# Antibody Fv against a Dehalococcoidia BON domain protein

A helical methionine stands out at this site on a BON domain-containing protein from a Dehalococcoidia bacterium. Nearby lie a loop tryptophan, polar loop residues and a second helix. All structures, gains, losses and ties described here are computed, not measured.

Target: MLEVEIRVMGHVNRDWSNMFGDLAITHKMDGSTTLSGSVRDQSELRGVLSALADLGLDLISVNTKTKSNANILHEGGD

Starting Fv: VH: EVQLLESGGGLVQPGGSLRLSCAASGFSIRRSNMGWVRQAPGKGLEWVSSIWHHTGYTYYADSVKGRFTISRDNSKNTLYLQMNSLRAEDTAVYYCAKIVFTATSAWVDYWGQGTLVTVSS VL: DIQMTQSPSSLSASVGDRVTITCRASQYIDNALNWYQQKPGKAPKLLIYSANNLQSGVPSRFSGSGSGTDFTLTISSLQPEDFATYYCQQGWSLPFTFGQGTKVEIK

Predicted starting complex, target first:
Amino acid sequence: MLEVEIRVMGHVNRDWSNMFGDLAITHKMDGSTTLSGSVRDQSELRGVLSALADLGLDLISVNTKTKSNANILHEGGD
Amino acid sequence: EVQLLESGGGLVQPGGSLRLSCAASGFSIRRSNMGWVRQAPGKGLEWVSSIWHHTGYTYYADSVKGRFTISRDNSKNTLYLQMNSLRAEDTAVYYCAKIVFTATSAWVDYWGQGTLVTVSS
Amino acid sequence: DIQMTQSPSSLSASVGDRVTITCRASQYIDNALNWYQQKPGKAPKLLIYSANNLQSGVPSRFSGSGSGTDFTLTISSLQPEDFATYYCQQGWSLPFTFGQGTKVEIK
Repeated sequence: MLEVEIRVMGHVNRDWSNMFGDLAITHKMDGSTTLSGSVRDQSELRGVLSALADLGLDLISVNTKTKSNANILHEGGD
Repeated sequence: EVQLLESGGGLVQPGGSLRLSCAASGFSIRRSNMGWVRQAPGKGLEWVSSIWHHTGYTYYADSVKGRFTISRDNSKNTLYLQMNSLRAEDTAVYYCAKIVFTATSAWVDYWGQGTLVTVSS
Repeated sequence: DIQMTQSPSSLSASVGDRVTITCRASQYIDNALNWYQQKPGKAPKLLIYSANNLQSGVPSRFSGSGSGTDFTLTISSLQPEDFATYYCQQGWSLPFTFGQGTKVEIK
């Protein structure tokens, strides 16, 4: 599982959230949109990024953390 | 040139099943959002089902949910609609649709010629 | 569900007339309103997407306007081939819904 935060420039219809693997959609006052939550792996993340690009939304940032039980003292790297 | 050709319509009794096919050419359905829109005889249009190509998300109208299944075979460039437990109110021309989604809208870019499904005793 | 109401339900006009068809959404849809033309026995054809964008290959006599809830399709000079039924469709919220249609007849 990957925890992701994806920021794009532009508005994304909140009804589209199911199409992005149930990522939460948050609109910001600066005109940007944040998609946040969990995806299974890198392949699902790339699918979401490809969908956003096809919608014409310019990518601002992608931040990810891997969840790992093997490193409990690691607070989750980016 | 984009073309969509439906087949598999016909006469069926209530409770029966049919599978509609839509052969696509001029583009890849693997990279396209696809769907089905129907029109009852002499009536308006109803969005029946769609599939979002990036995530595989499927949408169904409430009137068909649980009875109809949209699917595709990317190797044959073909979209399907499996219709089970058919009812008289499912009688319509069924159009295959190539759909454009934007961040805030959706529309049908190209329509097939349609295939007639008649559900009658 | 967002309900789409077209007006008028039918009209008759002469070649060369300016024809206006309206579509009202039951709630706000920004510019997510699309127009289709359907000739008898044929599939619909996209004319206008996102309120005012002309689809490739559609004659420039067709235009669209409006935003929010009230939208208009205009045919600036009606031609014999424009005999058809016209549908609006909102693409804002699932389920995507169509107006009941406007039948345009040539006198």

Numbering is sequential along each chain. Binder residues are marked VH or VL, and unmarked residues are the target's. Each mutant is built on and compared with the parent, the best design so far.

## VH N33Y and VL L94S

VH Asn33 (CDR-H1) has no steady contact, and VL Leu94 (CDR-L3) grazes Asp15 and Met19. In this binder, the pair is predicted to boost binding greatly, and the mutant becomes the parent. VH Tyr33 packs on Met19, while VL Ser94 only brushes it. A ring against the methionine plausibly helps, but neither mutation is tested alone.

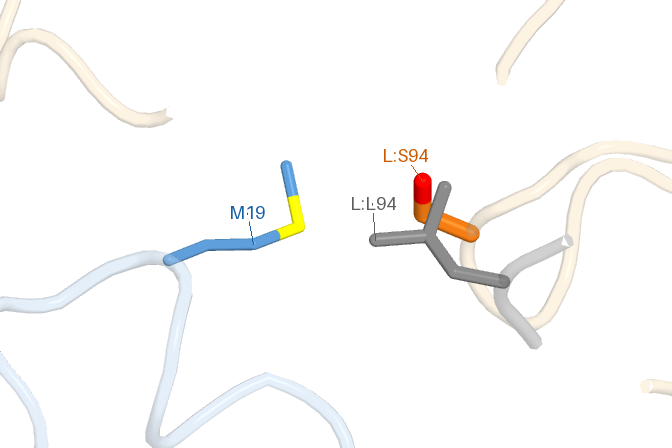
VL L94S near Met19, with the old binder laid onto the new pose (old side chain gray, new orange, target blue). The close-ups each come from a single predicted structure, whose polar contacts are dashed; the description keeps to bonds found in a majority of the models.

## VH A103P

VH Ala103 (CDR-H3) lightly touches Trp16 and Leu55. For binding to the target, A103P is predicted to be detrimental, so the parent stays. Proline packs on Leu57 and forms a backbone hydrogen bond with Asn13. However, VH His54 loses its bond to Ser50 and its packing on Asp54, which may outweigh those gains.

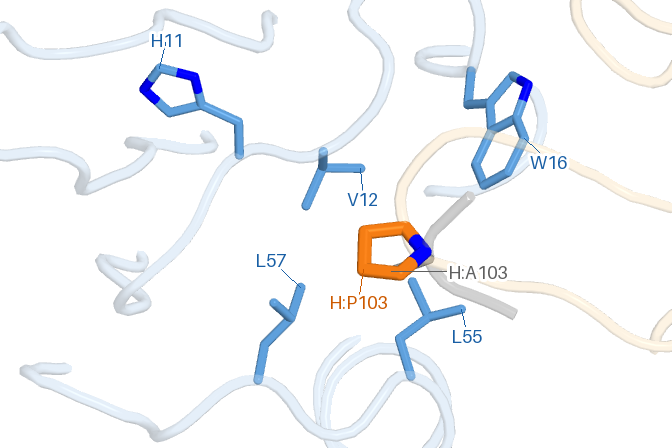
VH A103P with His11, Val12, Trp16, Leu55 and Leu57.

## VH A103P and S105D

The proline is now paired with a mutation at VH Ser105, which has no steady contact. Together they weaken predicted binding and are dropped. Proline makes the same contacts as before, and VH Asp105 merely skims Trp16. The contacts do not explain the loss.

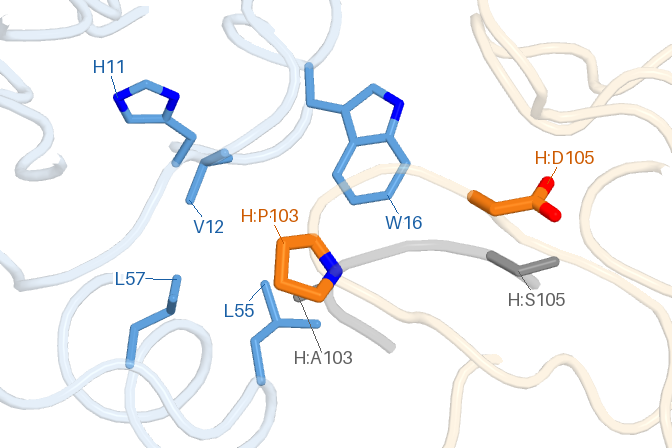
VH A103P and S105D with His11, Val12, Trp16, Leu55 and Leu57.

## VH Y57F and T102V

VH Tyr57 (CDR-H2) packs on Asn18 and Met19, and VH Thr102 grazes Trp16 and Leu55. In this binder, the pair sharply reduces predicted binding and is discarded. The mutant cannot be placed reliably on the target. Each mutation removes a hydroxyl, but which matters is unresolved.

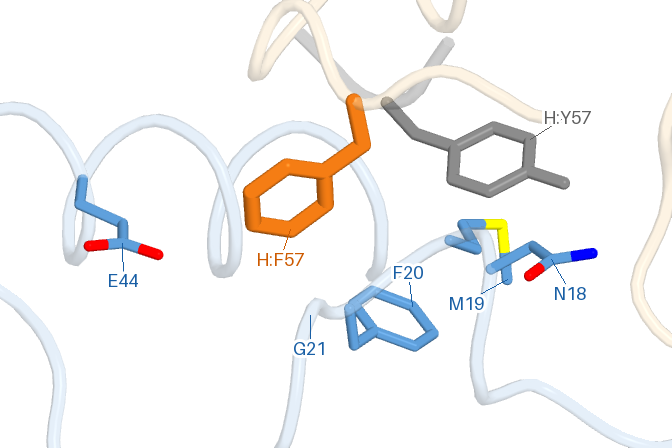
VH Y57F with Asn18, Met19, Phe20, Gly21 and Glu44.

## VH I29L, F101L, A103P and VL W92Q

VH Ile29 makes no steady contact, VH Phe101 packs on Trp16, Met19 and Leu55, and VH Ala103 brushes Trp16 and Leu55. VL Trp92 packs on Asn13 and hydrogen-bonds through its backbone to Asn13 and Trp16. For modelled binding, the set is beneficial and gives the new parent.

VL Gln92 keeps the backbone bonds and adds side-chain bonds to Asn13 and Asp15, as suits an amide facing a polar loop. VH Leu101 holds Trp16 and Met19, while VH Pro103 bonds to the Asn13 backbone and covers Leu55 and Leu57. VH Leu29 stays out of contact. Proline may need these companions, though no mutation can be credited individually.

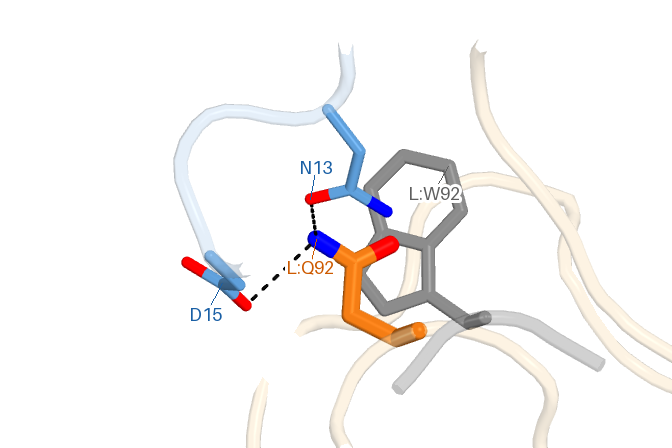
VL W92Q with Asn13 and Asp15.

## VH Y57I

VH Tyr57 lies against Asn18 and Met19. What Y57I does to predicted binding is weaken it greatly, so tyrosine stays. Isoleucine retains Met19 but loses Asn18, suggesting that the position needs tyrosine's reach, and perhaps its hydroxyl.

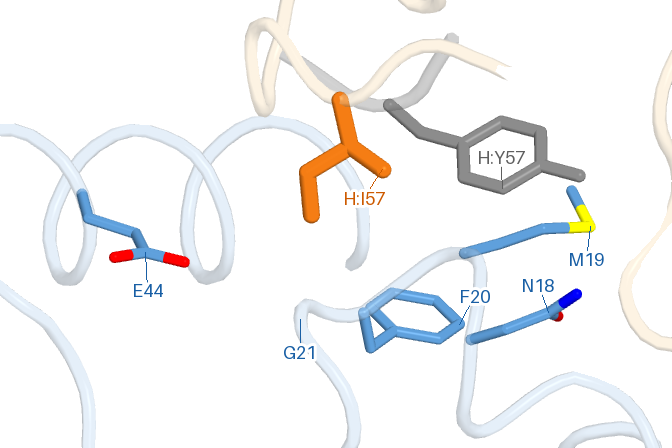
VH Y57I with Asn18, Met19, Phe20, Gly21 and Glu44.

## VH W52N

VH Trp52 (CDR-H2) packs on Met19, Phe20 and Ala51. In this binder, W52N is expected to reduce binding severely and is rejected. No dependable pose emerges. A small polar amide probably cannot replace the broad indole on this hydrophobic patch.

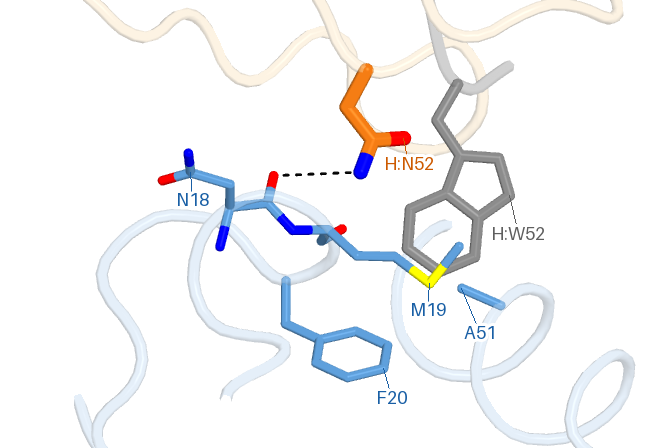
VH W52N with Asn18, Met19, Phe20 and Ala51.

## VH Y33W

VH Tyr33 rests on Met19. For binding to the target, Y33W is computed to be detrimental, and the parent is kept. Tryptophan also packs on Met19, but VL Phe96 loses Trp16 and Met19. The larger ring may disturb neighboring packing, despite gains by VH His54 and VH Leu101.

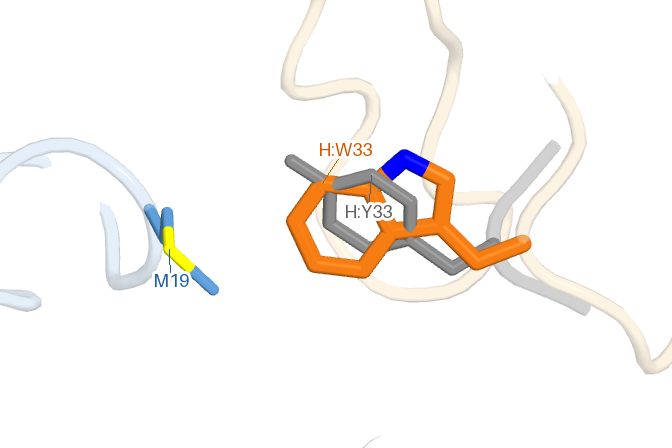
VH Y33W with Met19.

## VH R31K and W52N

VH Arg31 grazes Asp54, and VH Trp52 covers Met19, Phe20 and Ala51. The pair greatly weakens predicted binding and is dropped. VH Lys31 has no steady contact. VH Asn52 hydrogen-bonds to the Met19 backbone, which appears a poor trade for tryptophan's packing, and contacts with Asn13, Asp15 and Leu57 are lost elsewhere.

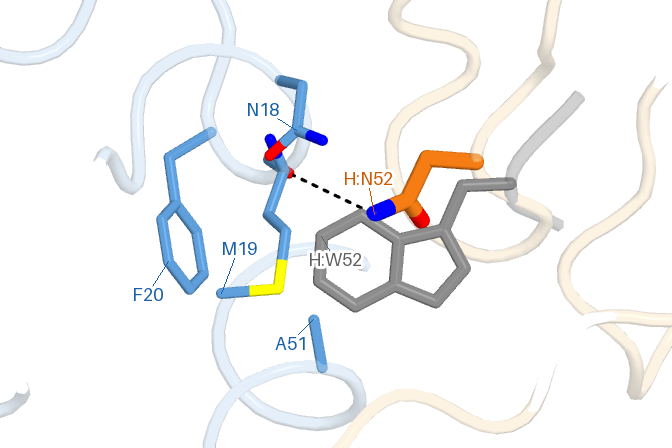
VH W52N with Asn18, Met19, Phe20 and Ala51.

## VH T55I and VL Q92T

VH Thr55 hydrogen-bonds to the Met19 backbone and packs on Met19, Phe20 and Val48. VL Gln92 bonds to Asn13, Asp15 and Trp16. In this binder, the pair reduces predicted binding and is not kept. VH Ile55 adds packing on Gly47 but lacks the bonding hydroxyl, and the shorter VL Thr92 misses Asp15. Either lost bond could be responsible.

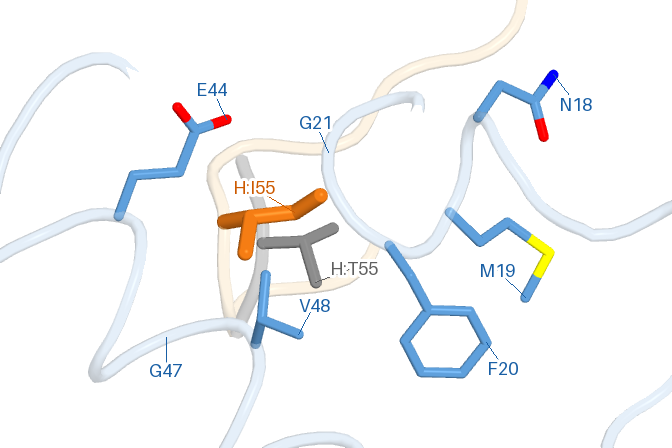
VH T55I with Asn18, Met19, Phe20, Gly21, Glu44, Gly47 and Val48.

## VH L101F and T104D

VH Leu101 packs on Trp16 and Met19, and the VH Thr104 backbone bonds to Asn13. For modelled binding, the pair is strongly detrimental, so the parent stands. Yet VH Phe101 adds Leu55, and VH Asp104 adds a hydrogen bond to His11. Crowding or a partly buried charge might be the cost, but the contacts show no cause.

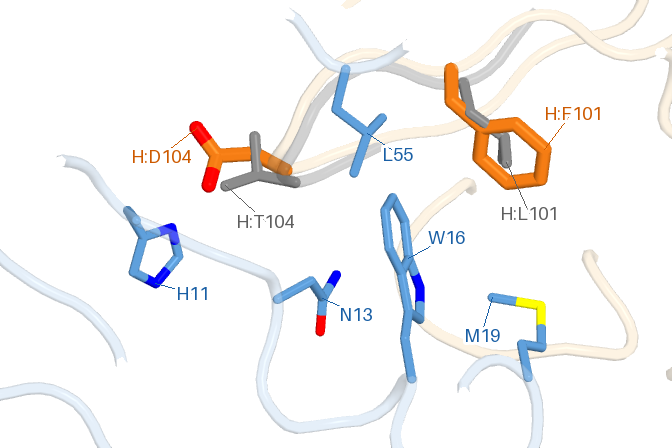
VH L101F and T104D with His11, Asn13, Trp16, Met19 and Leu55.

## VL G91T

VL Gly91 lies at the fringe of Asn13 and Trp16. What G91T does to predicted binding is strengthen it, and this mutant becomes the parent. Threonine is just as peripheral, while VH His54 regains its Ser50 bond and VL Phe96 loses Met19. The benefit is probably indirect, perhaps from a less flexible CDR-L3.

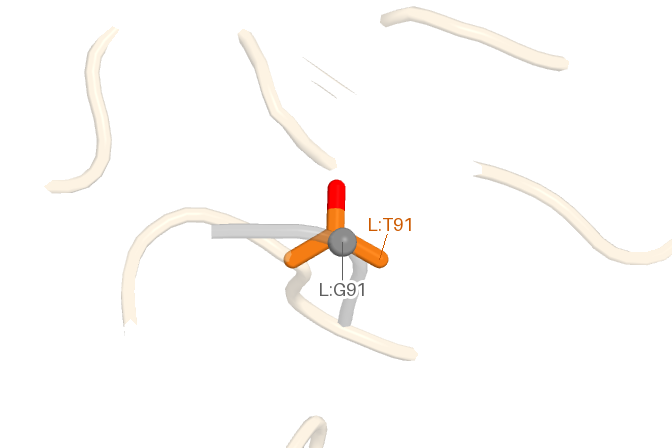
VL G91T, with no target residue close enough to be drawn.

## VH L101I

VH Leu101 sits against Trp16 and Met19. In this binder, L101I does not appreciably alter predicted binding, and leucine is retained. Isoleucine keeps Trp16 and trades Met19 for Leu55, apparently an even exchange of hydrophobic contacts.

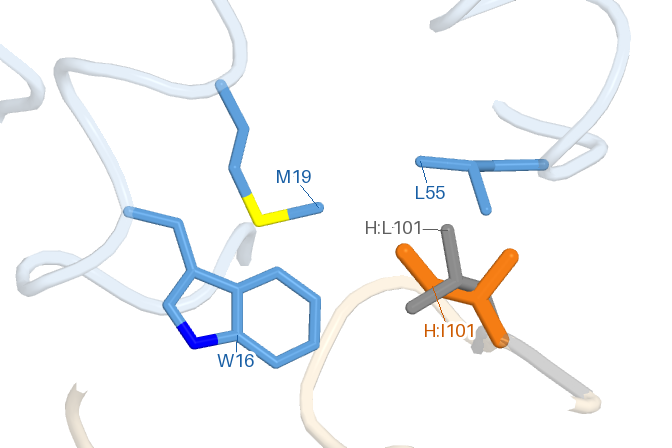
VH L101I with Trp16, Met19 and Leu55.

## VH H54N, L101H, T104E and S105P

VH His54 bonds to Ser50 and packs on Ser50, Ala51 and Asp54. VH Leu101 packs on Trp16 and Met19, VH Thr104 bonds to Asn13, and VH Ser105 skims Trp16. For predicted binding, the set is highly detrimental and is discarded. The pose is too uncertain to read contacts. A polar residue facing Trp16 or an altered CDR-H3 shape could each contribute.

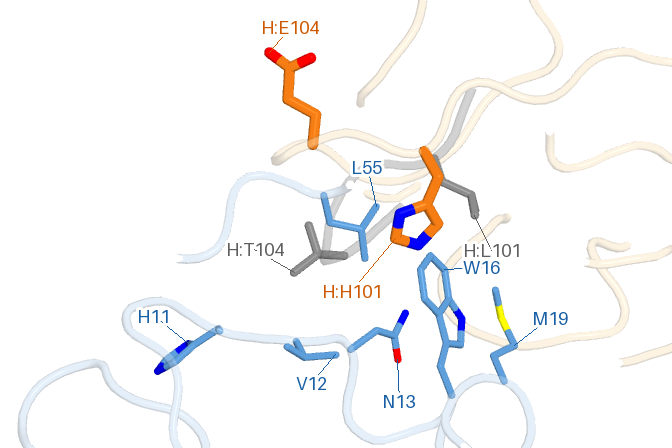
VH L101H and T104E, laid onto the parent's pose, with His11, Val12, Asn13, Trp16, Met19 and Leu55.

## VH R31N, Y57K, P103M and VL T91N

VH Arg31 brushes Asp54, and VH Tyr57 packs on Asn18 and Met19. VH Pro103 holds Asn13, Leu55 and Leu57, while VL Thr91 grazes Asn13 and Trp16. These mutations greatly weaken predicted binding, and the parent remains.

VH Asn31 has no steady contact, VH Lys57 moves to Gly21 and a salt bridge with Glu44, and VH Met103 touches its neighbors only loosely. The VL Asn91 backbone bonds to Trp16. Bonds to Arg14 appear as those to Asn13 vanish, so the new polar contacts seem not to repay the lost ones.

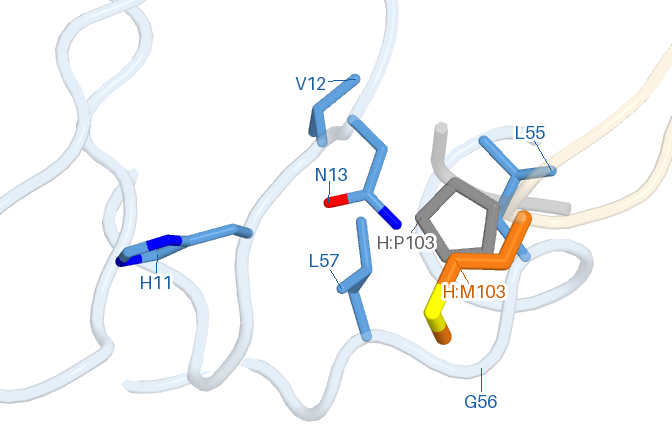
VH P103M with His11, Val12, Asn13, Leu55, Gly56 and Leu57.

## What the target wants

The best design carries VH I29L, N33Y, F101L and A103P with VL G91T, W92Q and L94S. Its interface is modelled with confidence, and its predicted binding is far stronger than the starting Fv's.

Final Fv: VH: EVQLLESGGGLVQPGGSLRLSCAASGFSLRRSYMGWVRQAPGKGLEWVSSIWHHTGYTYYADSVKGRFTISRDNSKNTLYLQMNSLRAEDTAVYYCAKIVLTPTSAWVDYWGQGTLVTVSS VL: DIQMTQSPSSLSASVGDRVTITCRASQYIDNALNWYQQKPGKAPKLLIYSANNLQSGVPSRFSGSGSGTDFTLTISSLQPEDFATYYCQQTQSSPFTFGQGTKVEIK

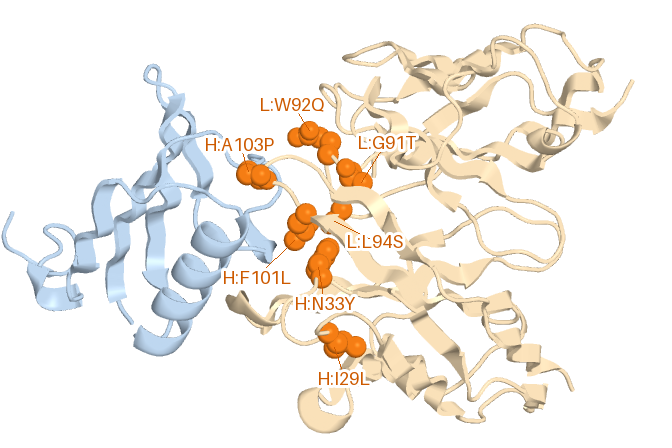
The final complex, with the target pale blue, the binder pale orange and side chains that differ from the start as orange spheres.

The predictions favor aromatic rings around Met19: VH Tyr33, VH Trp52 and VH Tyr57. Trp16 is served by VL Phe96 and by leucine or isoleucine at VH 101. The best design also has a hydroxyl at VH 55 for the Met19 backbone, VH His54 on the Ser50 helix, and an amide at VL 92 for Asn13 and Asp15. VH Pro103 and VH Thr104 bond to Asn13 through their backbones, though the proline appears in an improved design only alongside other mutations. Threonine is preferred to glycine at VL 91.

The predictions argue against shrinking VH Trp52 or VH Tyr57 and against enlarging VH Tyr33. Every mutant with a new acidic residue at VH 104 or 105 also fares worse, although none isolates that change. An added hydrogen bond or salt bridge does not by itself signal better predicted binding, particularly when hydrophobic packing is given up for it.